A binder for this site on inorganic pyrophosphatase had to settle onto a surface made mostly of loops, where acidic and basic side chains lay close together and little plain hydrophobic area was on offer. Any charge brought in to pair with one residue risked meeting its like next door.

Target sequence: MTSSGTVVGFEGISPCSLPLSSQASFWQALDALVASSSIIIDRPRGTAHPRYADDIYPLDYGYLQETSSNDGSGIDVWVGTQAKKNVCAIIVAIDLHKRDSEIKILLGCTLEEKHIILERHNQGKQSAILIEAKVEEV

Starting binder sequence: QSEEEFRRRVEELRREIESYPFEDPEAREQQEEILEDLEALRNDPRGWRYLKKLRRYFERLRRRYNQ

In silico complex, binder last:
């Protein structure tokens, strides 16, 4: 019944060992993944969703070829209208109906486009956040 | 030919899902939603990855309700 010994002094676990630069490393990894992958657009901007005819894709949507996400298909991407198609954000989405989660990579999206896409992923039983890429500037 | 193969795979999955005897009403509702999504894919030539997503969803649904 008594809570056993103190957790103070557990060796091998240190909060200080978590790298503060891991965010930069993460974004560098995404840059590398995108650079080494073909982008396949299977839902072009302006086309309708196959099931919901009035749901028009606001930007090109597709995936990175030869990558895998938790559903066994490629990692999803949204491609914005900026000339440079660099990784500018990700969306992390939770779908309570399907009980799954996904990330989606945003490439060359304007602030307005980020907003539009985030809103799209916050409909019904889906909830999402947008995390902007952190670029290390010299 | 690849379109014919795709439609064949869609039909195979449809029959598998349609015949599965889910008892829970929530599971049956999700089963019907998957079937509707699958029907929308029938004439979608870019649908291979979405077919894979629907199969995975069905498999997870089966595991959750363990019938």
């Amino acid at each position: 019944m008594t809570s056993s010994g103190t957790v103070v002094g557990f060796e091998g676990i240190s909060p200080c060992s978590l790298p503060l630069s891991s965010q930069a490393s993460f974004w560098q990894a995404l840059d590398a993944l995108v650079a080494s992958s073909s982008i396949i657009i299977d839902r072009p901007r302006g086309t309708a969703h196959p099931r919901y005819a009035d749901d028009i894709y606001p930007l090109d949507y597709g995936y990175l070829q030869e990558t895998s996400s938790n559903d066994g298909s490629g990692i999803d991407v949204w491609v914005g209208t900026q000339a440079k198609k660099n990784v500018c954000a990700i969306i992390v989405a939770i779908d309570l109906h399907k009980r799954d989660s996904e990330i989606k990579i945003l490439l060359g999206c304007t602030l307005e486009e980020k907003h539009i896409i985030l809103e799209r992923h916050n409909q019904g039983k889906q909830s999402a956040i947008l995390i902007e890429a952190k670029v290390e500037e010299v | 030919q690849s379109e014919e193969e795709f439609r064949r795979r869609v039909e195979e999955l449809r029959r598998e899902i349609e015949s599965y005897p889910f008892e829970d009403p929530e599971a049956r509702e999700q089963q019907e939603e998957i079937l509707e999504d699958l029907e929308a894919l029938r004439n979608d030539p870019r649908g291979w990855r979405y077919l894979k997503k629907l199969r995975r969803y069905f498999e997870r649904l089966r595991r959750r309700y363990n019938q």

The binder was a helical miniprotein of 67 residues. Its second helix lay against target Pro50, Arg51 and His97, the following loop met Asp42 and Arg43, and its third helix ran past target Asp76 and Asp71 toward Lys98, Arg99 and Asp100. All structures and outcomes described here were predicted by computation, and none was measured in an experiment. Each variant was made from the incumbent, the best design up to that point.

The first variant, p.Arg49Glu, ranked far worse than the starting design. From the binder's third helix, Arg49 had formed salt bridges with target Asp42 and Asp76, hydrogen-bonded to the Gly62 backbone and rested against Tyr63 and Ser73. With glutamate, the binder could not be placed reliably. A carboxylate facing those aspartates presumably turned attraction into repulsion.

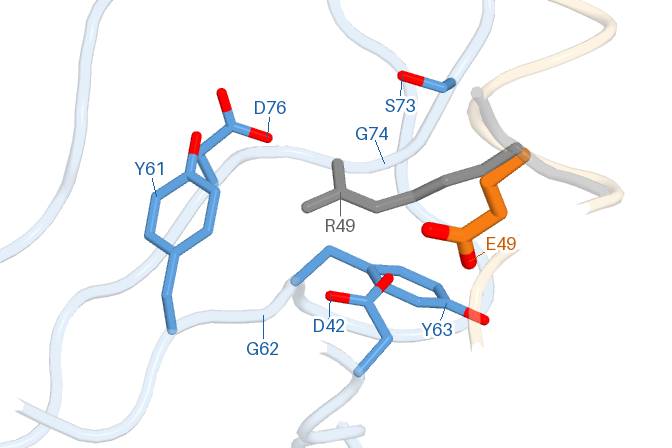
The p.Arg49Glu variant laid onto the earlier pose, with the old side chain gray, the new one orange and target residues, including Asp42, Tyr63 and Asp76, blue. Each close-up shows one of several predicted models, with close polar atoms joined by dashes; the text goes by what most predictions agree on, which may be fewer bonds.

At the next position, p.Tyr50Met increased predicted affinity. The tyrosine had hydrogen-bonded to target Asp42 and leaned on both it and Arg43. Methionine gave up Asp42, kept Arg43 and reached Pro50, which binder Leu41 and Asp44 now also touched in place of Ala40. A flexible, nonpolar chain seemed to suit the surface around the proline well enough to outweigh a lost hydrogen bond. This became the incumbent.

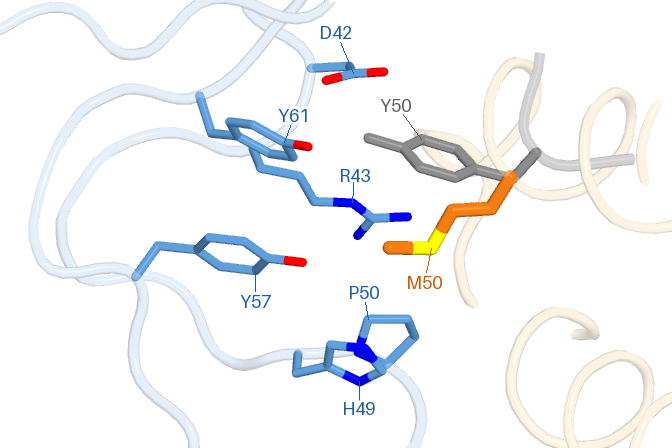
The p.Tyr50Met edit beside target Asp42, Arg43, His49 and Pro50.

With p.Tyr57Asn, predicted affinity decreased sharply. Binder Tyr57, farther along the third helix, had lain against target Lys98, and the variant yielded no dependable binding arrangement. An aromatic ring can cover the hydrocarbon stem of a lysine, and the short, polar asparagine probably could not take over that job.

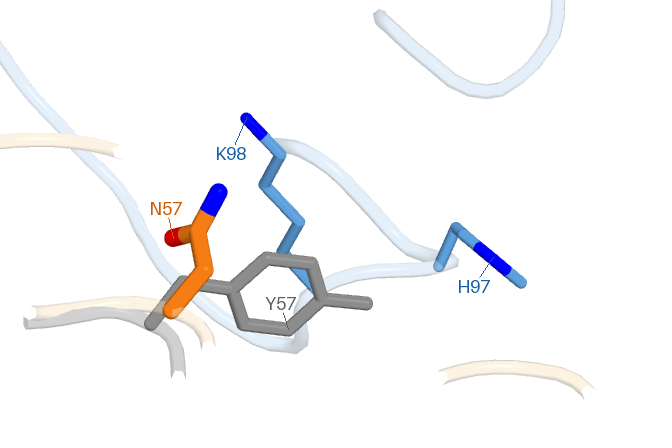
The p.Tyr57Asn variant superimposed on the earlier pose, with target His97 and Lys98.

The edit p.Lys53His ranked worse than the incumbent. Binder Lys53, midway along the third helix, had paired with target Asp71 and Asp76, although it also lay near the like charge of Lys104. Histidine still touched Asp71 and found a hydrogen bond to target Lys98, but the salt bridges were gone. Being shorter and mostly neutral, it was probably a poor partner for the acidic cluster.

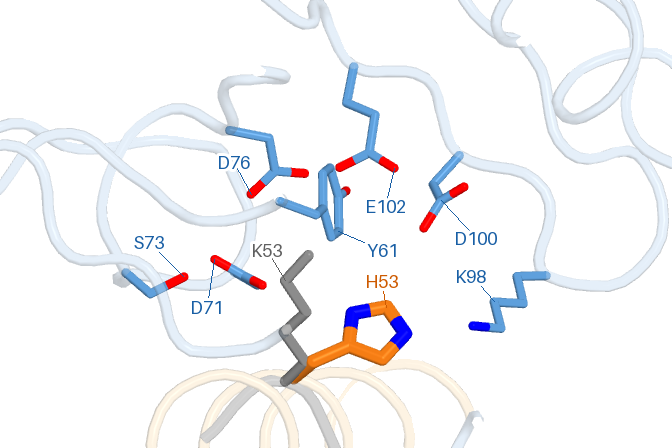
The p.Lys53His edit among target Asp71, Asp76, Lys98 and Glu102.

On the second helix, p.Glu36Leu improved the modelled interface and was carried forward. The glutamate had lain against target Arg51 and formed a salt bridge with it, whereas leucine kept only the packing. Binder Glu33 left target His97 to pair with Arg51, and binder Ala40 regained target Pro50. The arginine thus appeared to gain a nonpolar neighbour while its charge remained compensated.

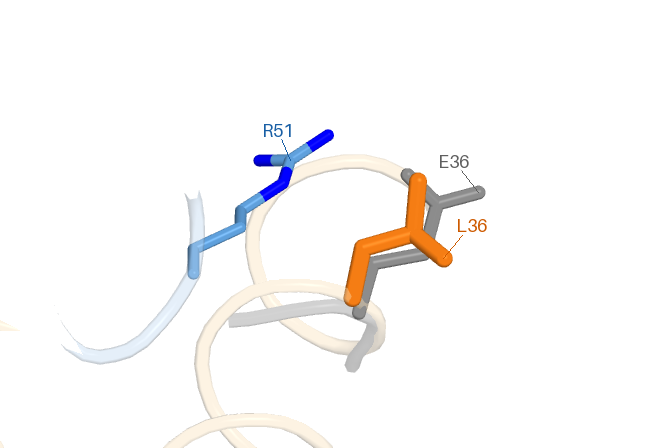
The p.Glu36Leu edit next to target Arg51.

The neighbouring edit p.Asp37Phe was expected to reduce affinity. Binder Asp37 had formed a salt bridge with target Arg51. The phenyl ring instead lay against His49 and Arg51, and binder Ala40 lost its contact with target Pro50. No new acidic partner stepped in this time, which may explain why exchanging charge for packing paid at position 36 but not here.

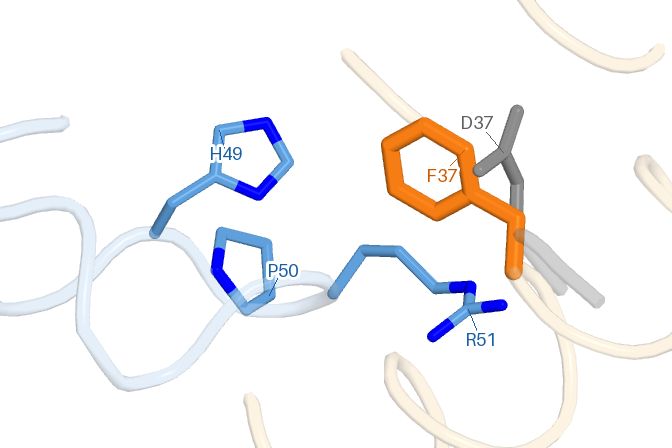
The p.Asp37Phe edit with target His49, Pro50 and Arg51.

Predicted affinity increased with p.Arg56Ala, on the third helix, and the edit was kept. The arginine had hydrogen-bonded to the backbone of target Asn70 and touched Asp71, and alanine retained just the Asp71 contact. Elsewhere, binder Lys53 gained a salt bridge to target Glu102 and binder Glu33 a backbone hydrogen bond with target Arg51, while binder Lys52 let go of target Gly72. Removing a bulky cation may have let Lys53 settle better among the acids.

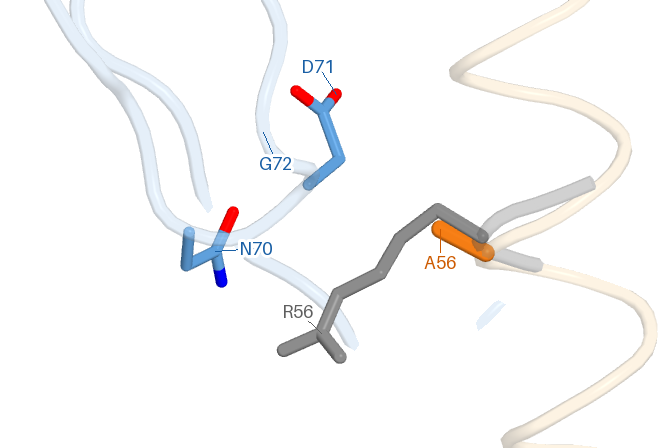
The p.Arg56Ala edit beside target Asn70, Asp71 and Gly72.

A variant combining p.Gln30Asn, p.Glu33Asp, p.Arg46Asn and p.Tyr57Trp ranked better, and all four edits passed into the incumbent. Binder Asn30 only grazed target His97, where glutamine had rested on it. Asp33 preserved the glutamate's interactions with target Arg51 and added a hydrogen bond to His97. In the binder's loop, Asn46 kept the contact with target Asp42 and added a backbone hydrogen bond with Arg43. Trp57 spanned target His97 and Lys98, where tyrosine had covered only the lysine, and binder Glu29 also reached His97. Fuller engagement of that histidine was a plausible reason, but no single edit could be credited.

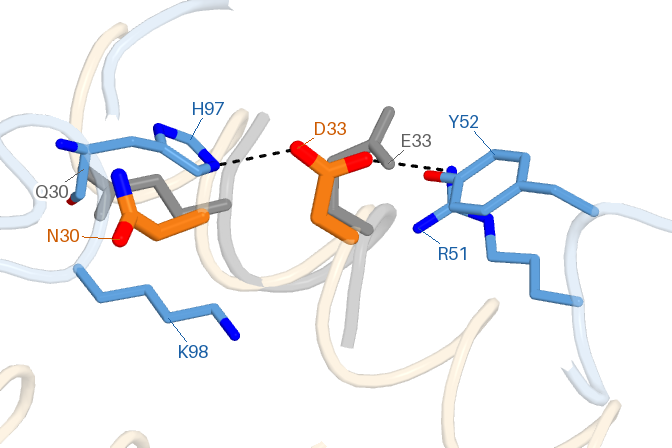
The p.Glu33Asp and p.Gln30Asn edits with target Arg51, Tyr52, His97 and Lys98.

Together, p.Leu36Arg, p.Arg49Val, p.Ala56Glu and p.Arg60Phe made the modelled interface deteriorate severely. The binder adopted a different pose, in which positions 36 and 49 had no stable partner. Glu56 merely brushed target Gly124, and Phe60 lay on Gln123 and Gly124, whereas Arg60 had engaged Lys98 and Asp100. Losing the Arg49 salt bridges was a likely contributor, though the edits could not be separated.

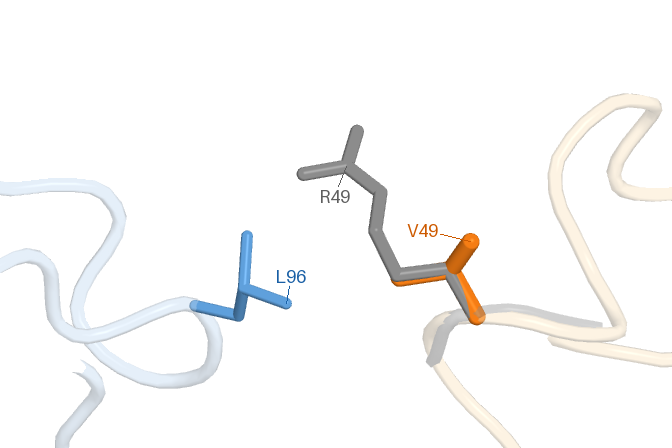
The p.Arg49Val edit with the old binder laid onto the new pose and target Leu96 drawn.

The edit p.Tyr65Phe left predicted affinity essentially unchanged and was not adopted. Near the end of the binder's third helix, neither ring made a lasting contact with the target, so the hydroxyl apparently had little to contribute.

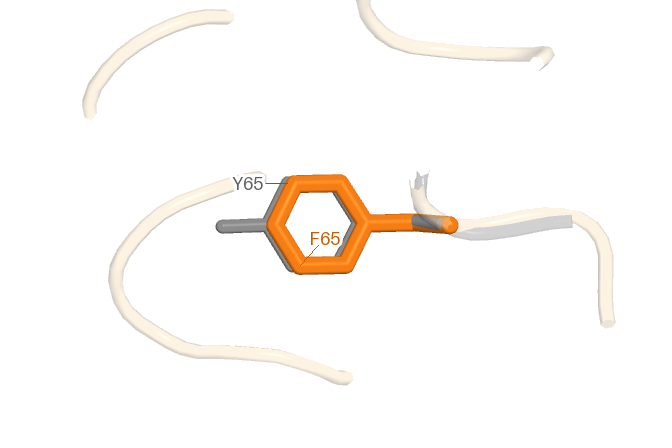
The p.Tyr65Phe edit, with no target residue near enough to draw.

With p.Asn30Glu, the design ranked about level with the incumbent, which stayed in place. Glutamate rested on target His97, which the asparagine had only skimmed, but binder Glu29 lost its own contact with that histidine. One second-helix residue seemed simply to stand in for another.

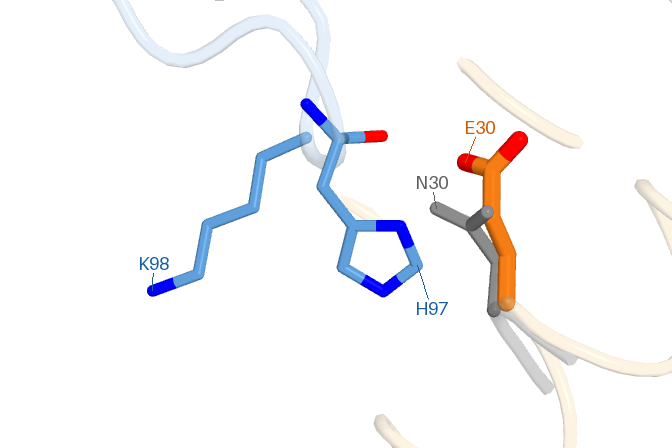
The p.Asn30Glu edit near target His97 and Lys98.

Predicted affinity decreased with p.Arg60Tyr. Late in the third helix, binder Arg60 had formed a salt bridge with target Asp100 and a hydrogen bond to the Lys98 backbone. Tyrosine made neither and came only into glancing contact with Lys98 and Arg99. The position appeared to need a long, positively charged hydrogen-bond donor.

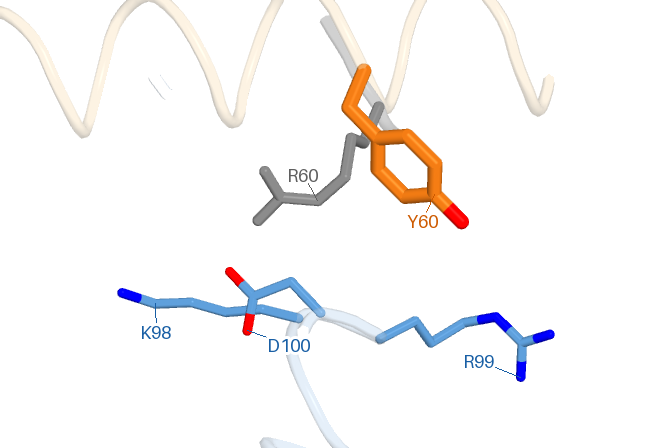
The p.Arg60Tyr edit with target Lys98, Arg99 and Asp100.

The combination of p.Glu29Ile, p.Asp44Glu, p.Lys53Glu and p.Arg60Lys ranked worse. The conservative edits preserved their main interactions, Glu44 with target Arg43 and Lys60 with target Asp100 and the Lys98 backbone, while Ile29 hardly reached target His97. Glu53, however, placed a negative charge beside target Asp71 and Asp76, where lysine had bridged to both and to Glu102. That repulsion was the most obvious suspect, although it was not tested alone.

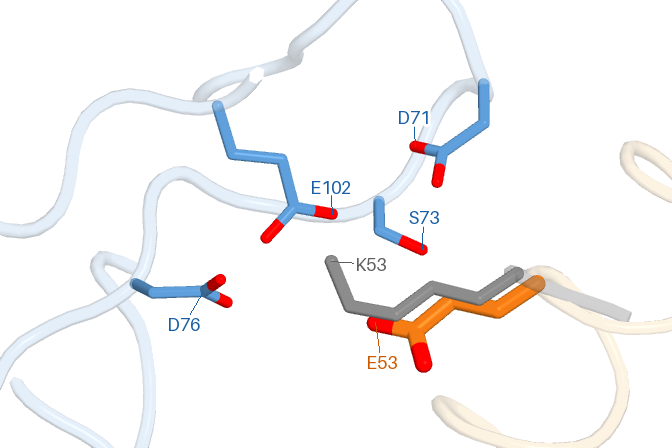
The p.Lys53Glu edit among target Asp71, Ser73, Asp76 and Glu102.

The modelled interface deteriorated with p.Met50Glu. Methionine had lain across target Arg43 and Pro50, whereas glutamate scarcely met the arginine and formed no salt bridge despite its complementary charge. Binder Arg49 also lost packing against target Tyr61 and Gly62, and binder Lys53 its bridge to target Asp71. Nonpolar contact at position 50 may therefore have helped to seat the neighbouring cations.

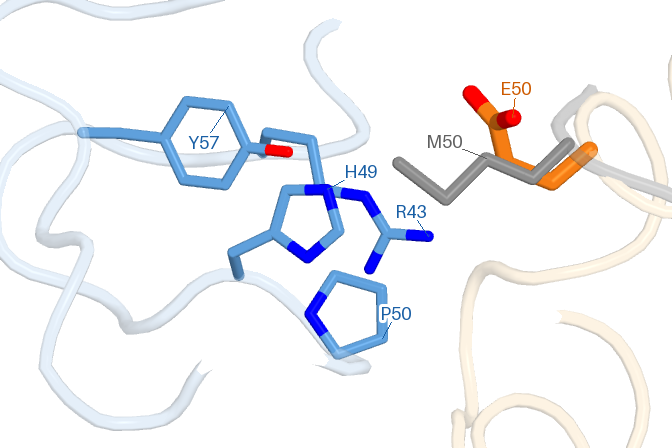
The p.Met50Glu edit beside target Arg43, His49 and Pro50.

Made together, p.Asn30Asp, p.Asp33Leu, p.Lys52Val and p.Ala56Asp were expected to reduce affinity greatly. Asp30 gained a hydrogen bond to target His97, but Leu33 merely lay against that histidine, giving up the aspartate's polar links to it and to Arg51. Val52 kept target Ser73 but not Gly72, and Asp56 set a carboxylate against target Asp71. Either the weaker pairing with Arg51 or the added acid could have been costly, and their shares remained unknown.

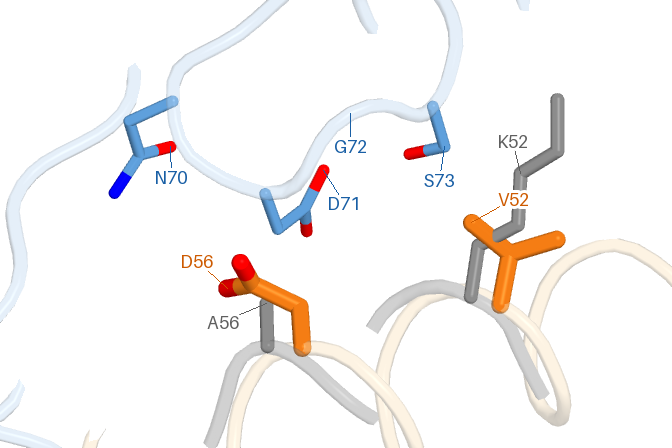
The p.Lys52Val and p.Ala56Asp edits along target Asn70, Asp71, Gly72 and Ser73.

The variant carrying p.Asp33Glu, p.Asp44Leu, p.Arg49Asn and p.Lys53Leu ranked far worse. It gave no trustworthy pose from which to read new contacts. In the incumbent, binder Asp44 had paired with target Arg43, while Arg49 and Lys53 between them had engaged target Asp42, Asp71, Asp76 and Glu102. Neutralising these binder positions together probably removed much of the attraction that oriented the helices.

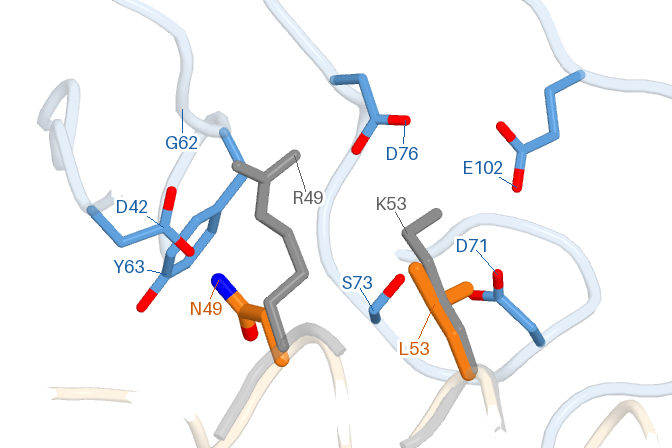
The p.Arg49Asn and p.Lys53Leu edits laid onto the earlier pose, with target Asp42, Asp71, Asp76 and Glu102.

On its own, p.Lys53Tyr brought a large decrease in predicted affinity. The tyrosine touched target Asp71 and Lys98 and hydrogen-bonded to Lys98 and Asp100, but the lysine's salt bridges to Asp71, Asp76 and Glu102 disappeared, and binder Arg49 lost some packing. As with histidine, new hydrogen bonds apparently could not replace a positive charge in this cluster.

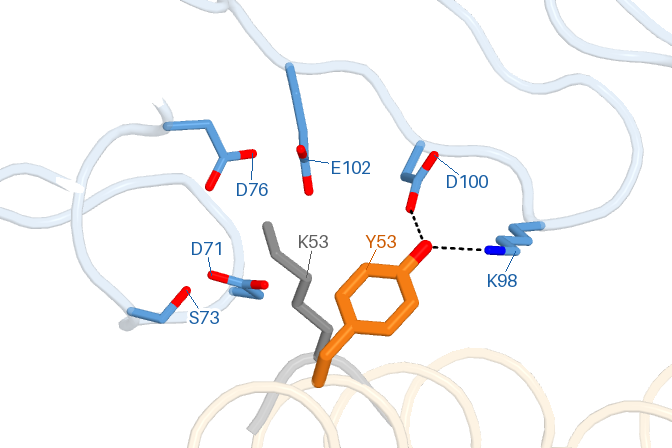
The p.Lys53Tyr edit among target Asp71, Asp76, Lys98, Asp100 and Glu102.

With p.Leu36Arg, p.Asp37Glu, p.Met50Leu and p.Trp57Arg, the modelled interface deteriorated markedly. Where uncharged side chains had rested, Arg36 now faced the like charge of target Arg51, and Arg57 that of target Lys98, though it did hydrogen-bond to His97. Glu37 maintained the salt bridge to Arg51, but Leu50 lost target Pro50 and hardly reached Arg43. Repulsion and poorer packing were both credible causes, and this variant could not distinguish them.

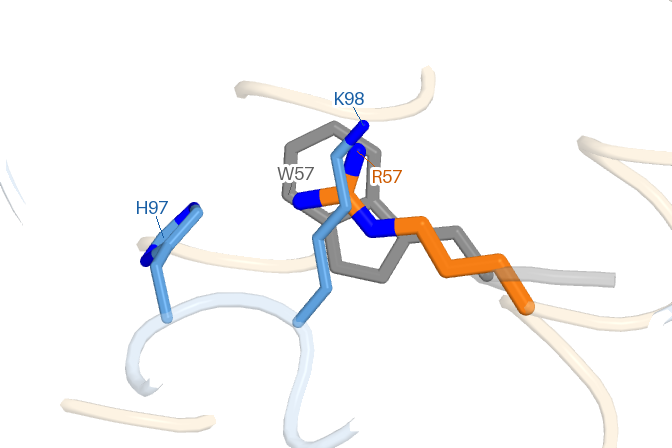
The p.Trp57Arg edit next to target His97 and Lys98.

The best design overall thus carried p.Gln30Asn, p.Glu33Asp, p.Glu36Leu, p.Arg46Asn, p.Tyr50Met, p.Arg56Ala and p.Tyr57Trp. It ranked far better than the start, and its interface was predicted with confidence.

Final binder sequence: QSEEEFRRRVEELRREIESYPFEDPEARENQEDILLDLEALRNDPNGWRMLKKLRAWFERLRRRYNQ

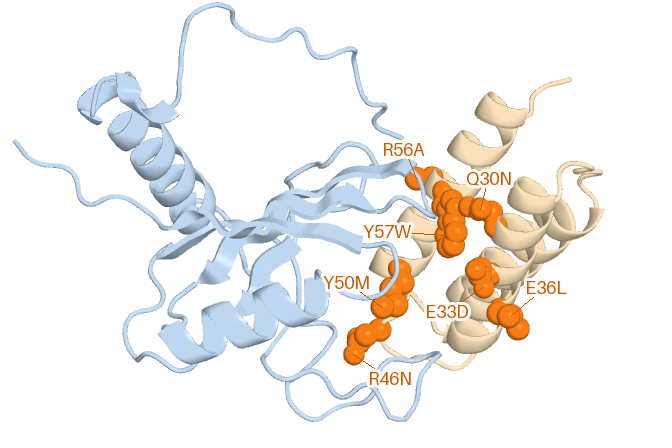
The whole final complex, with the target pale blue, the binder pale orange and the side chains that differ from the start as orange spheres.

Above all, the predictions favored cations on the binder's third helix directed at the target's acids: Arg49 at Asp42 and Asp76, Lys53 at Asp71, Asp76 and Glu102, and Arg60 at Asp100. Between these they favored uncharged side chains of the right shape, namely a flexible methionine at 50 over target Arg43 and Pro50, a small alanine at 56, and an aromatic ring at 57 against target Lys98, with tryptophan also covering His97. Target Arg51 was best served by acids at binder positions 33 and 37 with a leucine at 36, while positions 30 and 65 tolerated the single edits tried.

The changes to avoid, by the same predictions, were acidic or neutral replacements at 49 and 53, an acid at 50, a short polar residue at 57, and rings in place of the salt bridges at 37 and 60. Cations at 36 or 57 and acids at 56 also looked unfavorable, though they appeared only alongside other edits. The modelled site rewarded nonpolar packing against its proline and basic side chains, provided that the main charge pairs stayed intact.